Tuning an antibody against a RelE/StbE family toxin

The target was a RelE/StbE family addiction module toxin from Spirochaetales, or possibly one domain of it: MYTIKLTQIAAEFIAKLDNKSQQQVLQKIEVLKEYPLKVGKPLKGNLQDYRSIRAVGQRYRIIYQVKENEIEVIIVAVGIRRDGDKKRDIYELMKKYLKIGLLPQ

The starting antibody Fv had this sequence: VH: EVQLVQSGAEVKEPGSSVKVSCKASGGTLAYVPSSWVRQAPGQGLEWMGVIVLILGRINYAQKFQGRVTITADESTTTVYMELSSLRSDDTALYYCARDPQFPDGEVDDDNNFAPWGQGTLVTVSS VL: AIRMTQSPSSLSASVGDRVTITCRASQSIFNVLNWYQQKPGKAPKVLIYGADTLMSGVPSRFSGSGSGTDFTLTISRLQPEDFATYYCQQMFISSYSFGGGTKVEIK

Backbone model:
Amino acid sequence: MYTIKLTQIAAEFIAKLDNKSQQQVLQKIEVLKEYPLKVGKPLKGNLQDYRSIRAVGQRYRIIYQVKENEIEVIIVAVGIRRDGDKKRDIYELMKKYLKIGLLPQ
Amino acid sequence: EVQLVQSGAEVKEPGSSVKVSCKASGGTLAYVPSSWVRQAPGQGLEWMGVIVLILGRINYAQKFQGRVTITADESTTTVYMELSSLRSDDTALYYCARDPQFPDGEVDDDNNFAPWGQGTLVTVSS
Amino acid sequence: AIRMTQSPSSLSASVGDRVTITCRASQSIFNVLNWYQQKPGKAPKVLIYGADTLMSGVPSRFSGSGSGTDFTLTISRLQPEDFATYYCQQMFISSYSFGGGTKVEIK
Repeated sequence: MYTIKLTQIAAEFIAKLDNKSQQQVLQKIEVLKEYPLKVGKPLKGNLQDYRSIRAVGQRYRIIYQVKENEIEVIIVAVGIRRDGDKKRDIYELMKKYLKIGLLPQ
Repeated sequence: EVQLVQSGAEVKEPGSSVKVSCKASGGTLAYVPSSWVRQAPGQGLEWMGVIVLILGRINYAQKFQGRVTITADESTTTVYMELSSLRSDDTALYYCARDPQFPDGEVDDDNNFAPWGQGTLVTVSS
Repeated sequence: AIRMTQSPSSLSASVGDRVTITCRASQSIFNVLNWYQQKPGKAPKVLIYGADTLMSGVPSRFSGSGSGTDFTLTISRLQPEDFATYYCQQMFISSYSFGGGTKVEIK
């Protein structure tokens, strides 16, 4: 079983959600304890070291890294999926977060 | 390097309000959660609230809900905390603090190291 | 709100001793916990964030461990300058509550 760790930015986003969405996101994060490399999708480009899973239907994405040697999953961000919206889409925000050092490498 | 510099000590009458400022000398206000924490004489640390501009999030501790307001001015990199309806048990040292994970120790960053301001003593006369 | 129980409230130890301070959360906070050191008349200083990550410039005799609800700060060989009060703080969902503090006095 993998240990789940959160970045502060991920924790802050989860804290922003209403109670029902918050619980659904946390439940989905628990899925990552057993098979984090089999669930979700790997990301591409500058985000190639990350994976994502869907939460609350297709509304949110949970972005994570798997540290296989440490048996850890790092939840690096949670956000809204809005393809084509550079200001609100989580993948566009991830690129920005990497550039300004808000995420672990 | 980021330093947080707070406004000076204040002596206030019961029932009045106080507004404490916290100016960052470097870094950016938008990315870093900024908290206000107080410490009454001889007591432990008490969290009052947080502002997280990049997420549009403000939360207050329930004890202070309705009396505390946290605001920010990005153009001057300053965060403010206003506490209203003051009473004698609000006498405390008030600190602003930033999340130590930001930035990741890079660049403009570097180590600084004092993610807490120097503290502002607010004394409410009895 | 998440309650943080910190123990002990105070302790006395000799230079060179190993000191252990614990915090327990009322519900899981994953690893979202910081440790602070505060000396009399000074602002608190961050020692550890994310439960186990040392801040730059903090001596390696300090270490943090734990996840979920139980967390530990360890000073492996206490030094005279480590006389201080130590606090944990959870920074998970909504509130960022502190533990009650642990005053470490050097004999």

The site combined the target's strand residues Ile4 to Leu6, the helix running from Gln8 to Lys16, neighbouring helical residues such as Leu26, and a C-terminal patch including Tyr97, Ile100 and Leu102. The light chain covered the strand, the heavy chain reached the C-terminal patch, and both met the helix. Numbering is sequential along each chain, rather than following an antibody scheme. All structures and binding effects here were computed; nothing was made or tested in a laboratory.

In trial 1, heavy-chain Y31W, L55Y and R57A were predicted to diminish binding sharply. Tyr31 had rested on the target's Lys96, Ile100 and Leu102, Leu55 on its Glu12 and Phe13, and Arg57 had formed a salt bridge with that glutamate. The variant had no reliable pose, so crowding by larger rings and loss of the charge pair were only possible explanations.

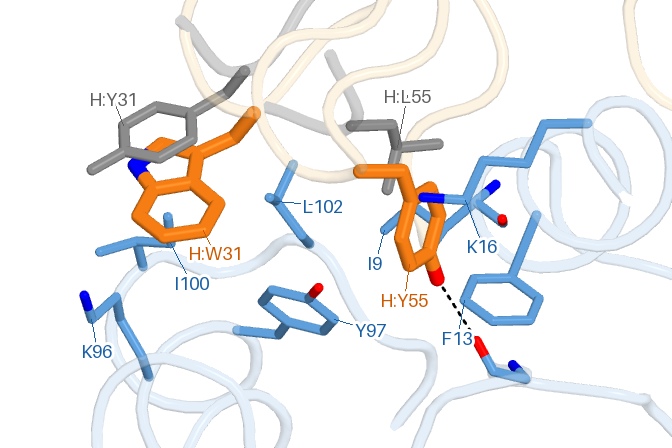
Heavy-chain L55Y and Y31W near target Phe13, Lys16, Tyr97 and Ile100, with old side chains gray, new ones orange and target residues blue. In every panel, a dashed line is a polar contact in that particular model; the text counts only contacts that most of the models share.

Trial 2 combined heavy-chain I54L and I58T with light-chain M55E, and predicted binding fell steeply. Of the original residues, only heavy-chain Ile54 had steadily touched the target, at Tyr97. The variant could not be placed with confidence, and the contacts did not explain so large a loss.

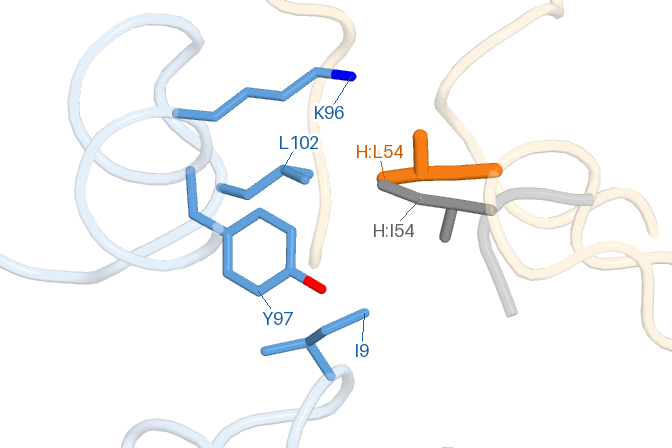
Heavy-chain I54L, laid onto the earlier pose, near target Ile9, Lys96, Tyr97 and Leu102.

Heavy-chain R57S and light-chain Y96F, in trial 3, were predicted to diminish binding greatly. Both removed a partner of the target's Glu12: serine lacks the charge of arginine, and phenylalanine lacks the hydroxyl with which Tyr96 had made a hydrogen bond. No dependable pose emerged, but leaving a carboxylate unpaired in an interface was a plausible cost.

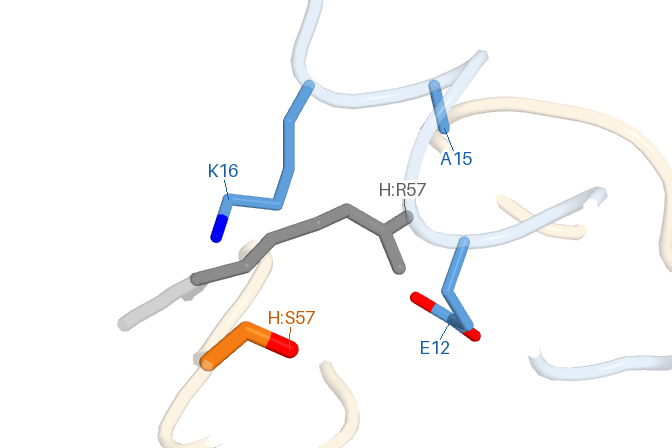
Heavy-chain R57S beside target Glu12, Ala15 and Lys16.

For trial 4, heavy-chain L55I and R57Q, the prediction was much weaker binding, with an uncertain pose. Glutamine could not reproduce the salt bridge to the target's Glu12. Isoleucine, which branches nearer the backbone, may also have fitted poorly where Leu55 had lain against the target's Phe13 and made a backbone hydrogen bond to its Lys16.

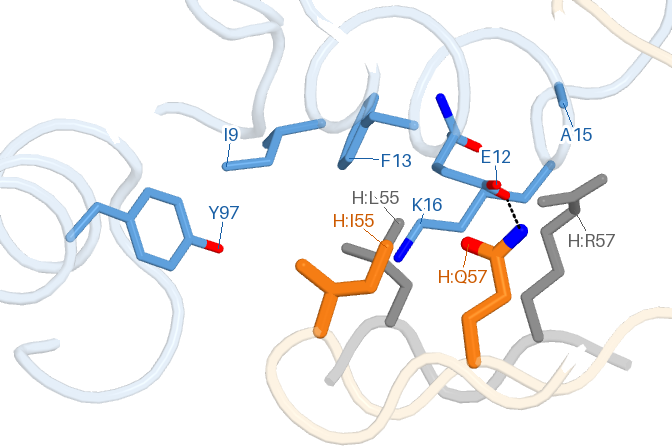
Heavy-chain L55I and R57Q near target Glu12, Phe13 and Lys16.

Trial 5 brought heavy-chain Y31R and D104P together with light-chain I93V, leaving predicted binding about the same. Arg31 only grazed the target's Ile100 and Leu102, and Pro104 gave up a faint contact with its Gly101. The shorter Val93 kept the target's Ile14 and Ala15 but no longer reached Gln22. The lost contacts were apparently dispensable, and the starting design remained the current lead.

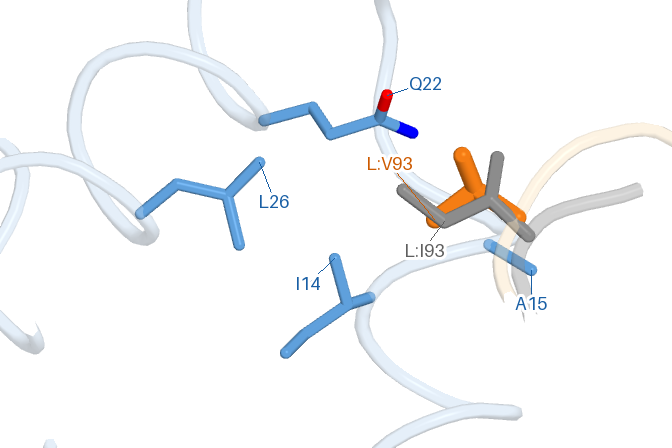
Light-chain I93V beside target Ile14, Ala15 and Gln22.

In trial 6, heavy-chain L55W and F102Y with light-chain F30P were predicted to diminish binding severely. Light-chain Phe30 had covered a hydrophobic patch formed by the target's Ile4, Leu6 and Leu26, which a small, rigid proline probably could not do. The other mutations added bulk beside the target's Phe13 and a hydroxyl near its Gln8 and Leu102. Without a trustworthy pose, the cause remained open.

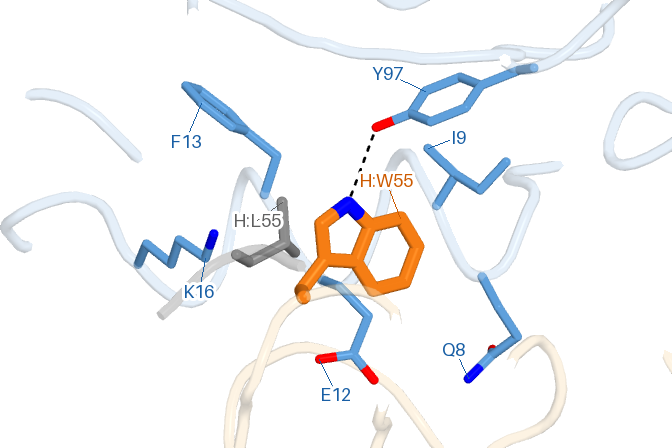
Heavy-chain L55W near target Ile9, Glu12, Phe13 and Lys16.

Trial 7 paired heavy-chain Y31R with light-chain Y96K and was predicted to boost binding. Lys96 replaced the tyrosine's hydrogen bond to the target's Glu12 with a salt bridge. Arg31 lay against the target's Ile100 alone, a smaller footprint than tyrosine's. Since Y31R had already appeared in a neutral trial, the new charge pair was an appealing explanation, though it was never tested alone. Both mutations were carried forward in the current lead.

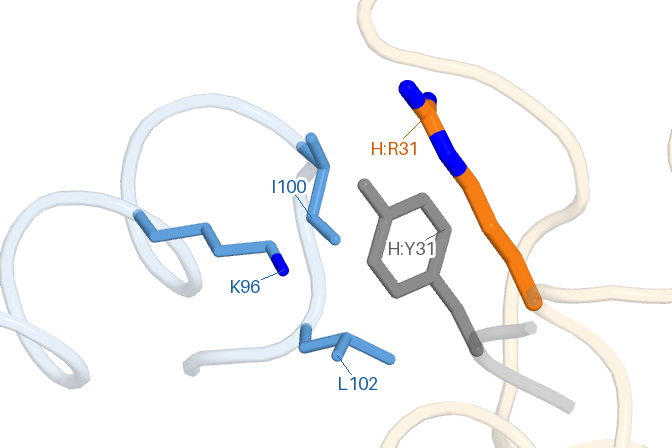
Heavy-chain Y31R near target Lys96, Ile100 and Leu102.

With heavy-chain P103T and light-chain F92V in trial 8, predicted binding dropped far below the current lead. Phe92 had sat on the target's Leu6 and Leu26, whereas valine only brushed the surrounding surface. Thr103 lost the proline's contact with target Leu102. The pose shifted and heavy-chain Arg57 lost its salt bridge, suggesting that the two nonpolar contacts had helped to seat the antibody.

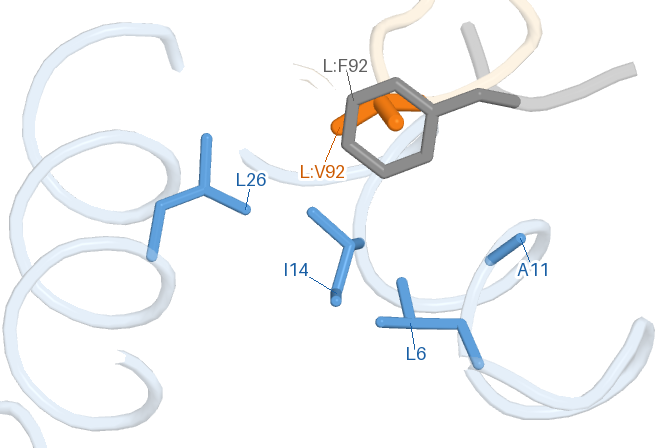
Light-chain F92V near target Leu6, Ala11, Ile14 and Leu26.

Heavy-chain G105P and light-chain F30Y, in trial 9, were predicted to boost binding. Tyr30 preserved the ring's packing on the target's Ile4, Leu6 and Leu26 while adding a hydrogen bond to its Glu30, a natural match for a hydrophobic patch with an acidic rim. Pro105 settled onto target Ile100, which glycine had scarcely reached, as heavy-chain Arg31 let go of it. Proline may also have stiffened CDR-H3. Either mutation could have contributed, and both joined the current lead.

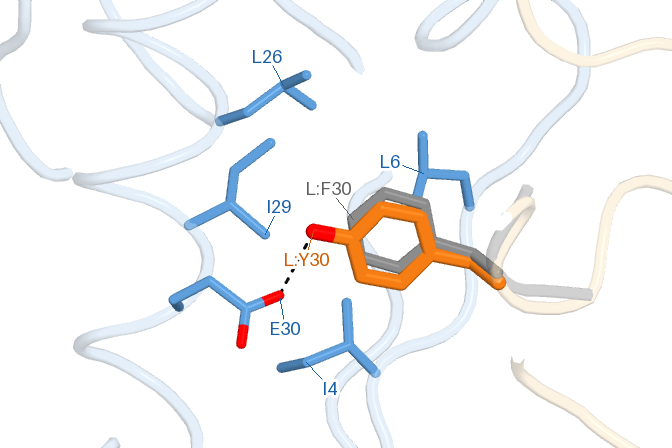
Light-chain F30Y beside target Ile4, Leu6, Leu26 and Glu30.

Trial 10 introduced heavy-chain L55R and R57I with light-chain Y30W, a set predicted to diminish binding. Arg55 made hydrogen bonds to the target's Tyr97 and Val78 backbone, but the backbone bond to its Lys16 disappeared. Ile57 lay against target Glu12 without balancing its charge. Trp30 spread onto the target's Ile29 and Glu30 but lost the hydrogen bond to the latter. The added contacts seemingly did not repay the polar pairings given up.

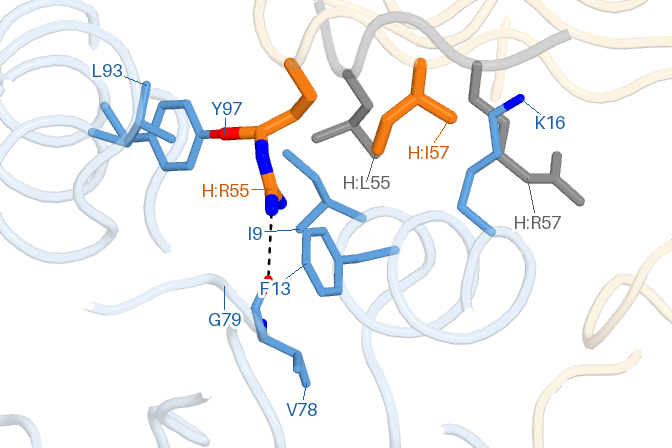
Heavy-chain L55R and R57I near target Ile9, Phe13, Lys16, Val78 and Tyr97.

In trial 11, heavy-chain D99V and D104H with light-chain I93L were predicted to boost binding. Asp99 had sat close to the target's similarly charged Glu12; valine removed that presumed repulsion and packed against target Gln8. His104 reached the target's Gln105 with a hydrogen bond, where aspartate had made no steady contact. Leu93 touched the target more lightly than isoleucine had. The pose shifted, moving heavy-chain Phe102 onto the target's Thr7 and Pro104 and breaking the salt bridge of heavy-chain Arg57, so that bridge was evidently not indispensable. The mutations could not be credited separately, and all three entered the current lead.

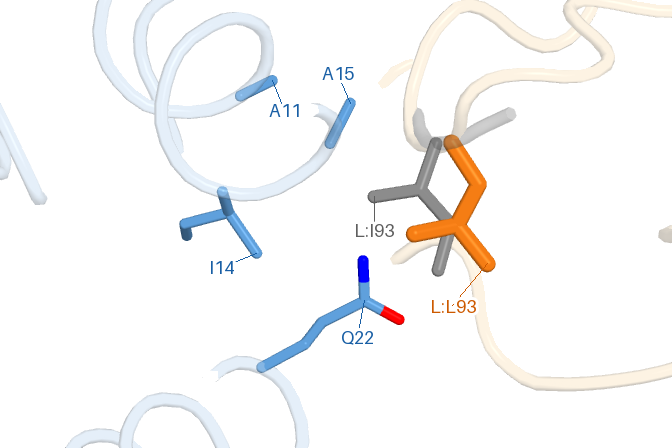
Light-chain I93L near target Ile14, Ala15 and Gln22.

Light-chain Y30R, D52E and F92I made up trial 12, and the predicted loss of binding was large. They removed both aromatic rings from the target's Leu6 and Leu26 and lengthened the side chain that paired with its Lys5. No convincing pose was found, although uncovering the hydrophobic patch seemed a likely cause.

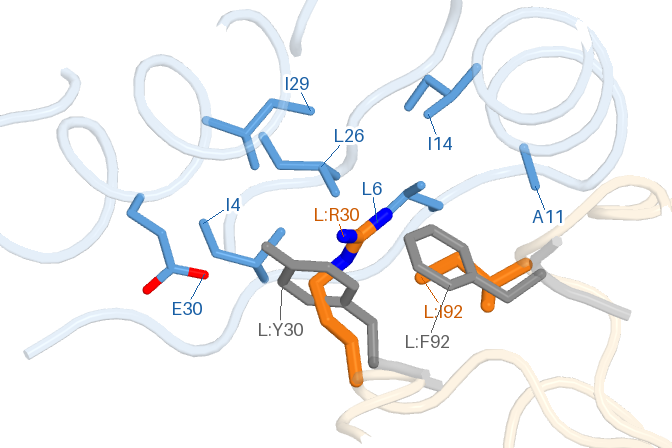
Light-chain Y30R and F92I, laid onto the earlier pose, near target Ile4, Leu6, Leu26 and Glu30.

Trial 13, heavy-chain P33S and I54L, made little difference to predicted binding and was not carried forward. Position 33 had no steady contact before or after. Leu54 kept the target's Tyr97 and exchanged its Lys96 for Ile9, while heavy-chain Arg57 regained its salt bridge. Leucine thus appeared acceptable here, hinting that the other mutations in trial 2 had been responsible, although the background differed.

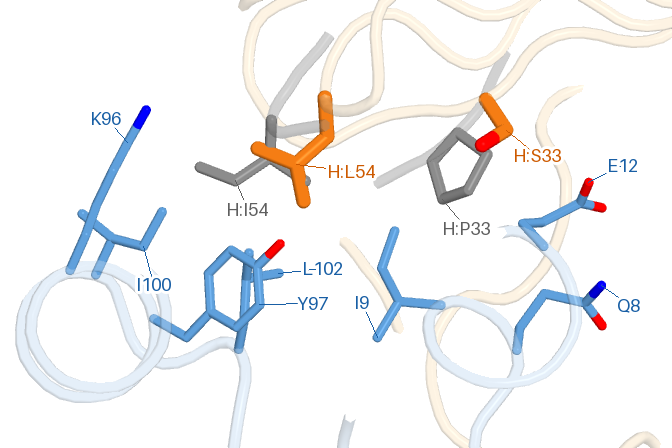
Heavy-chain I54L and P33S near target Ile9, Glu12, Lys96 and Tyr97.

In trial 14, light-chain N31K and F92I were predicted to diminish binding markedly, and the pose was unresolved. Asn31 had rested on the target's Lys5 and made a hydrogen bond to its Leu6 backbone. Lysine would probably have forfeited that bond and brought like charges together, while isoleucine again took away the ring covering target Leu6 and Leu26.

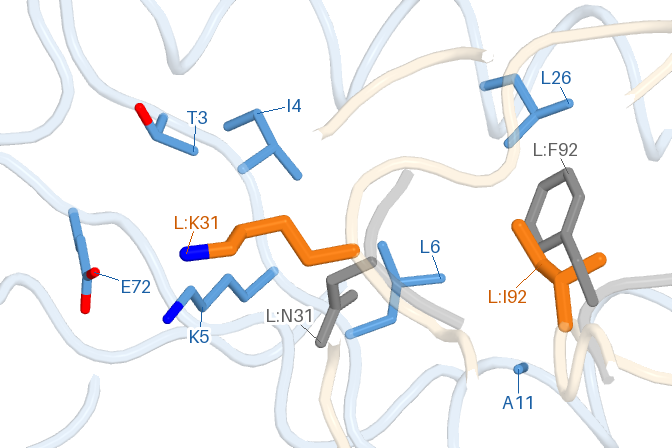
Light-chain N31K and F92I, laid onto the earlier pose, near target Lys5, Leu6 and Leu26.

Predicted binding held roughly level in trial 15, with heavy-chain Q101L and light-chain L93H. Leu101 traded glutamine's contact with the target's Leu102 for its Gln8 and Ile9, apparently an even exchange. His93 had no steady contact, but leucine had offered little to lose. The current lead stayed.

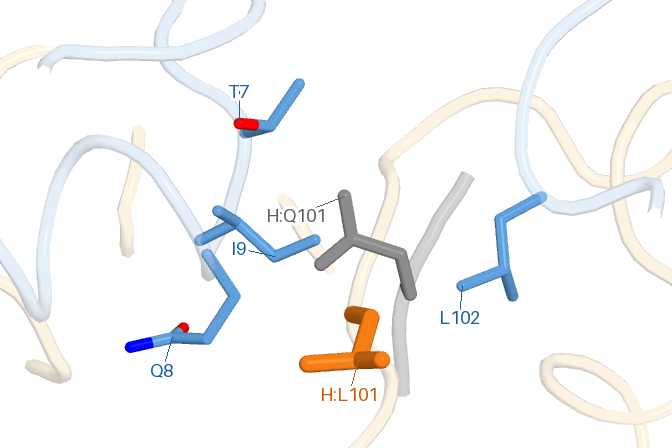
Heavy-chain Q101L near target Gln8, Ile9 and Leu102.

Trial 16 combined heavy-chain I54R with light-chain F92V and was predicted to diminish binding substantially. Arg54 left the target's Lys96 and Tyr97 for Leu102, perhaps because a positive charge sat poorly beside that lysine. Val92 barely reached target Leu6 and lost Leu26. Every replacement of light-chain Phe92 had now accompanied a large predicted loss, though always alongside other mutations.

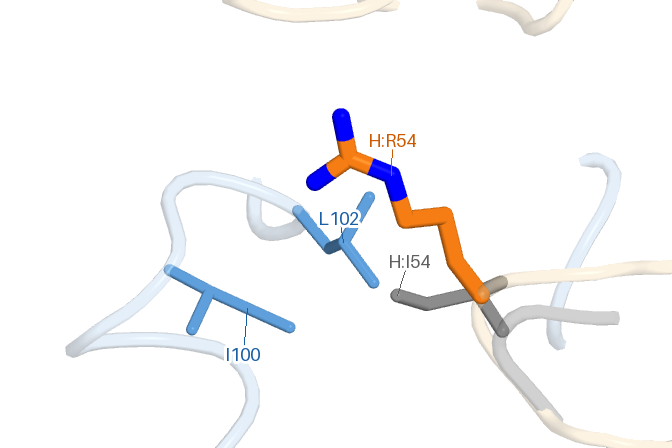
Heavy-chain I54R near target Ile100 and Leu102, with the earlier binder laid onto the new pose.

Light-chain M91F and L93I, in trial 17, left predicted binding essentially unchanged and were not kept. Phe91 retained the backbone hydrogen bond to the target's Gln8 and added packing there, while Ile93 sat more firmly on its Ala15 and Gln22. Losses elsewhere, including light-chain Tyr30's contact with target Leu26, may have offset these gains.

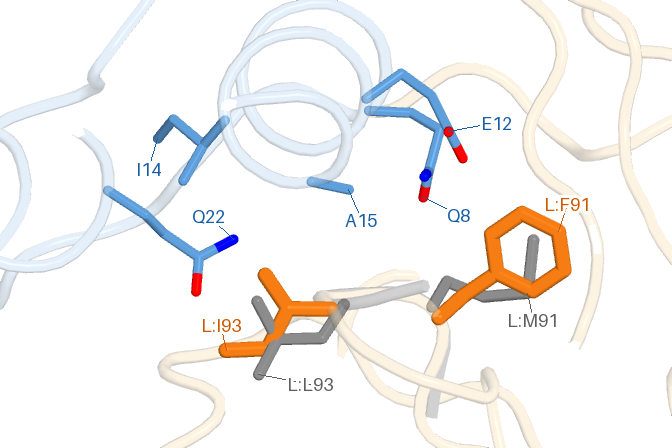
Light-chain M91F and L93I near target Gln8, Ala15 and Gln22.

The best design overall came from trial 11. It carried heavy-chain Y31R, D99V, D104H and G105P and light-chain F30Y, I93L and Y96K, and was predicted to bind far better than the start, with a confidently modelled interface. Its sequence was: VH: EVQLVQSGAEVKEPGSSVKVSCKASGGTLARVPSSWVRQAPGQGLEWMGVIVLILGRINYAQKFQGRVTITADESTTTVYMELSSLRSDDTALYYCARVPQFPHPEVDDDNNFAPWGQGTLVTVSS VL: AIRMTQSPSSLSASVGDRVTITCRASQSIYNVLNWYQQKPGKAPKVLIYGADTLMSGVPSRFSGSGSGTDFTLTISRLQPEDFATYYCQQMFLSSKSFGGGTKVEIK

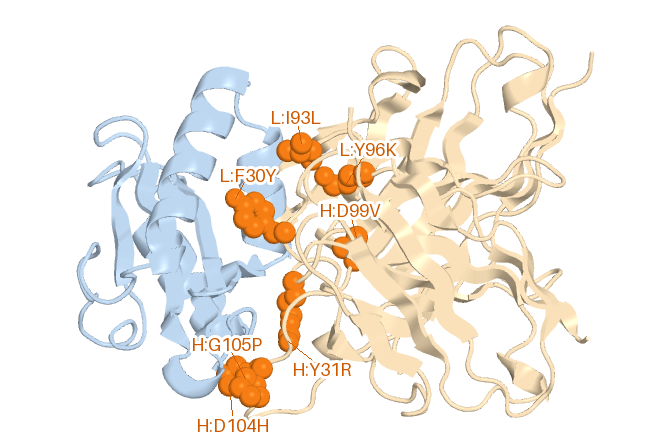
The final complex, with the target pale blue, the antibody pale orange and side chains that differ from the start as orange spheres.

The predictions, all drawn from combined mutations, favored aromatic cover for the target's Ile4, Leu6 and Leu26: phenylalanine at light-chain 92, and tyrosine at light-chain 30, whose hydroxyl reached target Glu30. Along the strand, the favored designs retained light-chain Asn31 for the target's Leu6 backbone and Asp52 for its Lys5. Around the target's Glu12, they had lysine at light-chain 96 and an uncharged valine at heavy-chain 99.

On the target's Phe13, Lys16 and Tyr97, the predictions favored aliphatic residues at heavy-chain 54 and 55, with Leu55 and Arg57 preserved even after the arginine's salt bridge had gone. Heavy-chain Arg31, Phe102 and His104 held the target's C-terminal region, while light-chain 93 tolerated varied side chains. The changes to avoid, as modelled, were smaller side chains on the hydrophobic patch, large rings at heavy-chain 55, and like charges beside the target's Glu12, Lys5 or Lys96.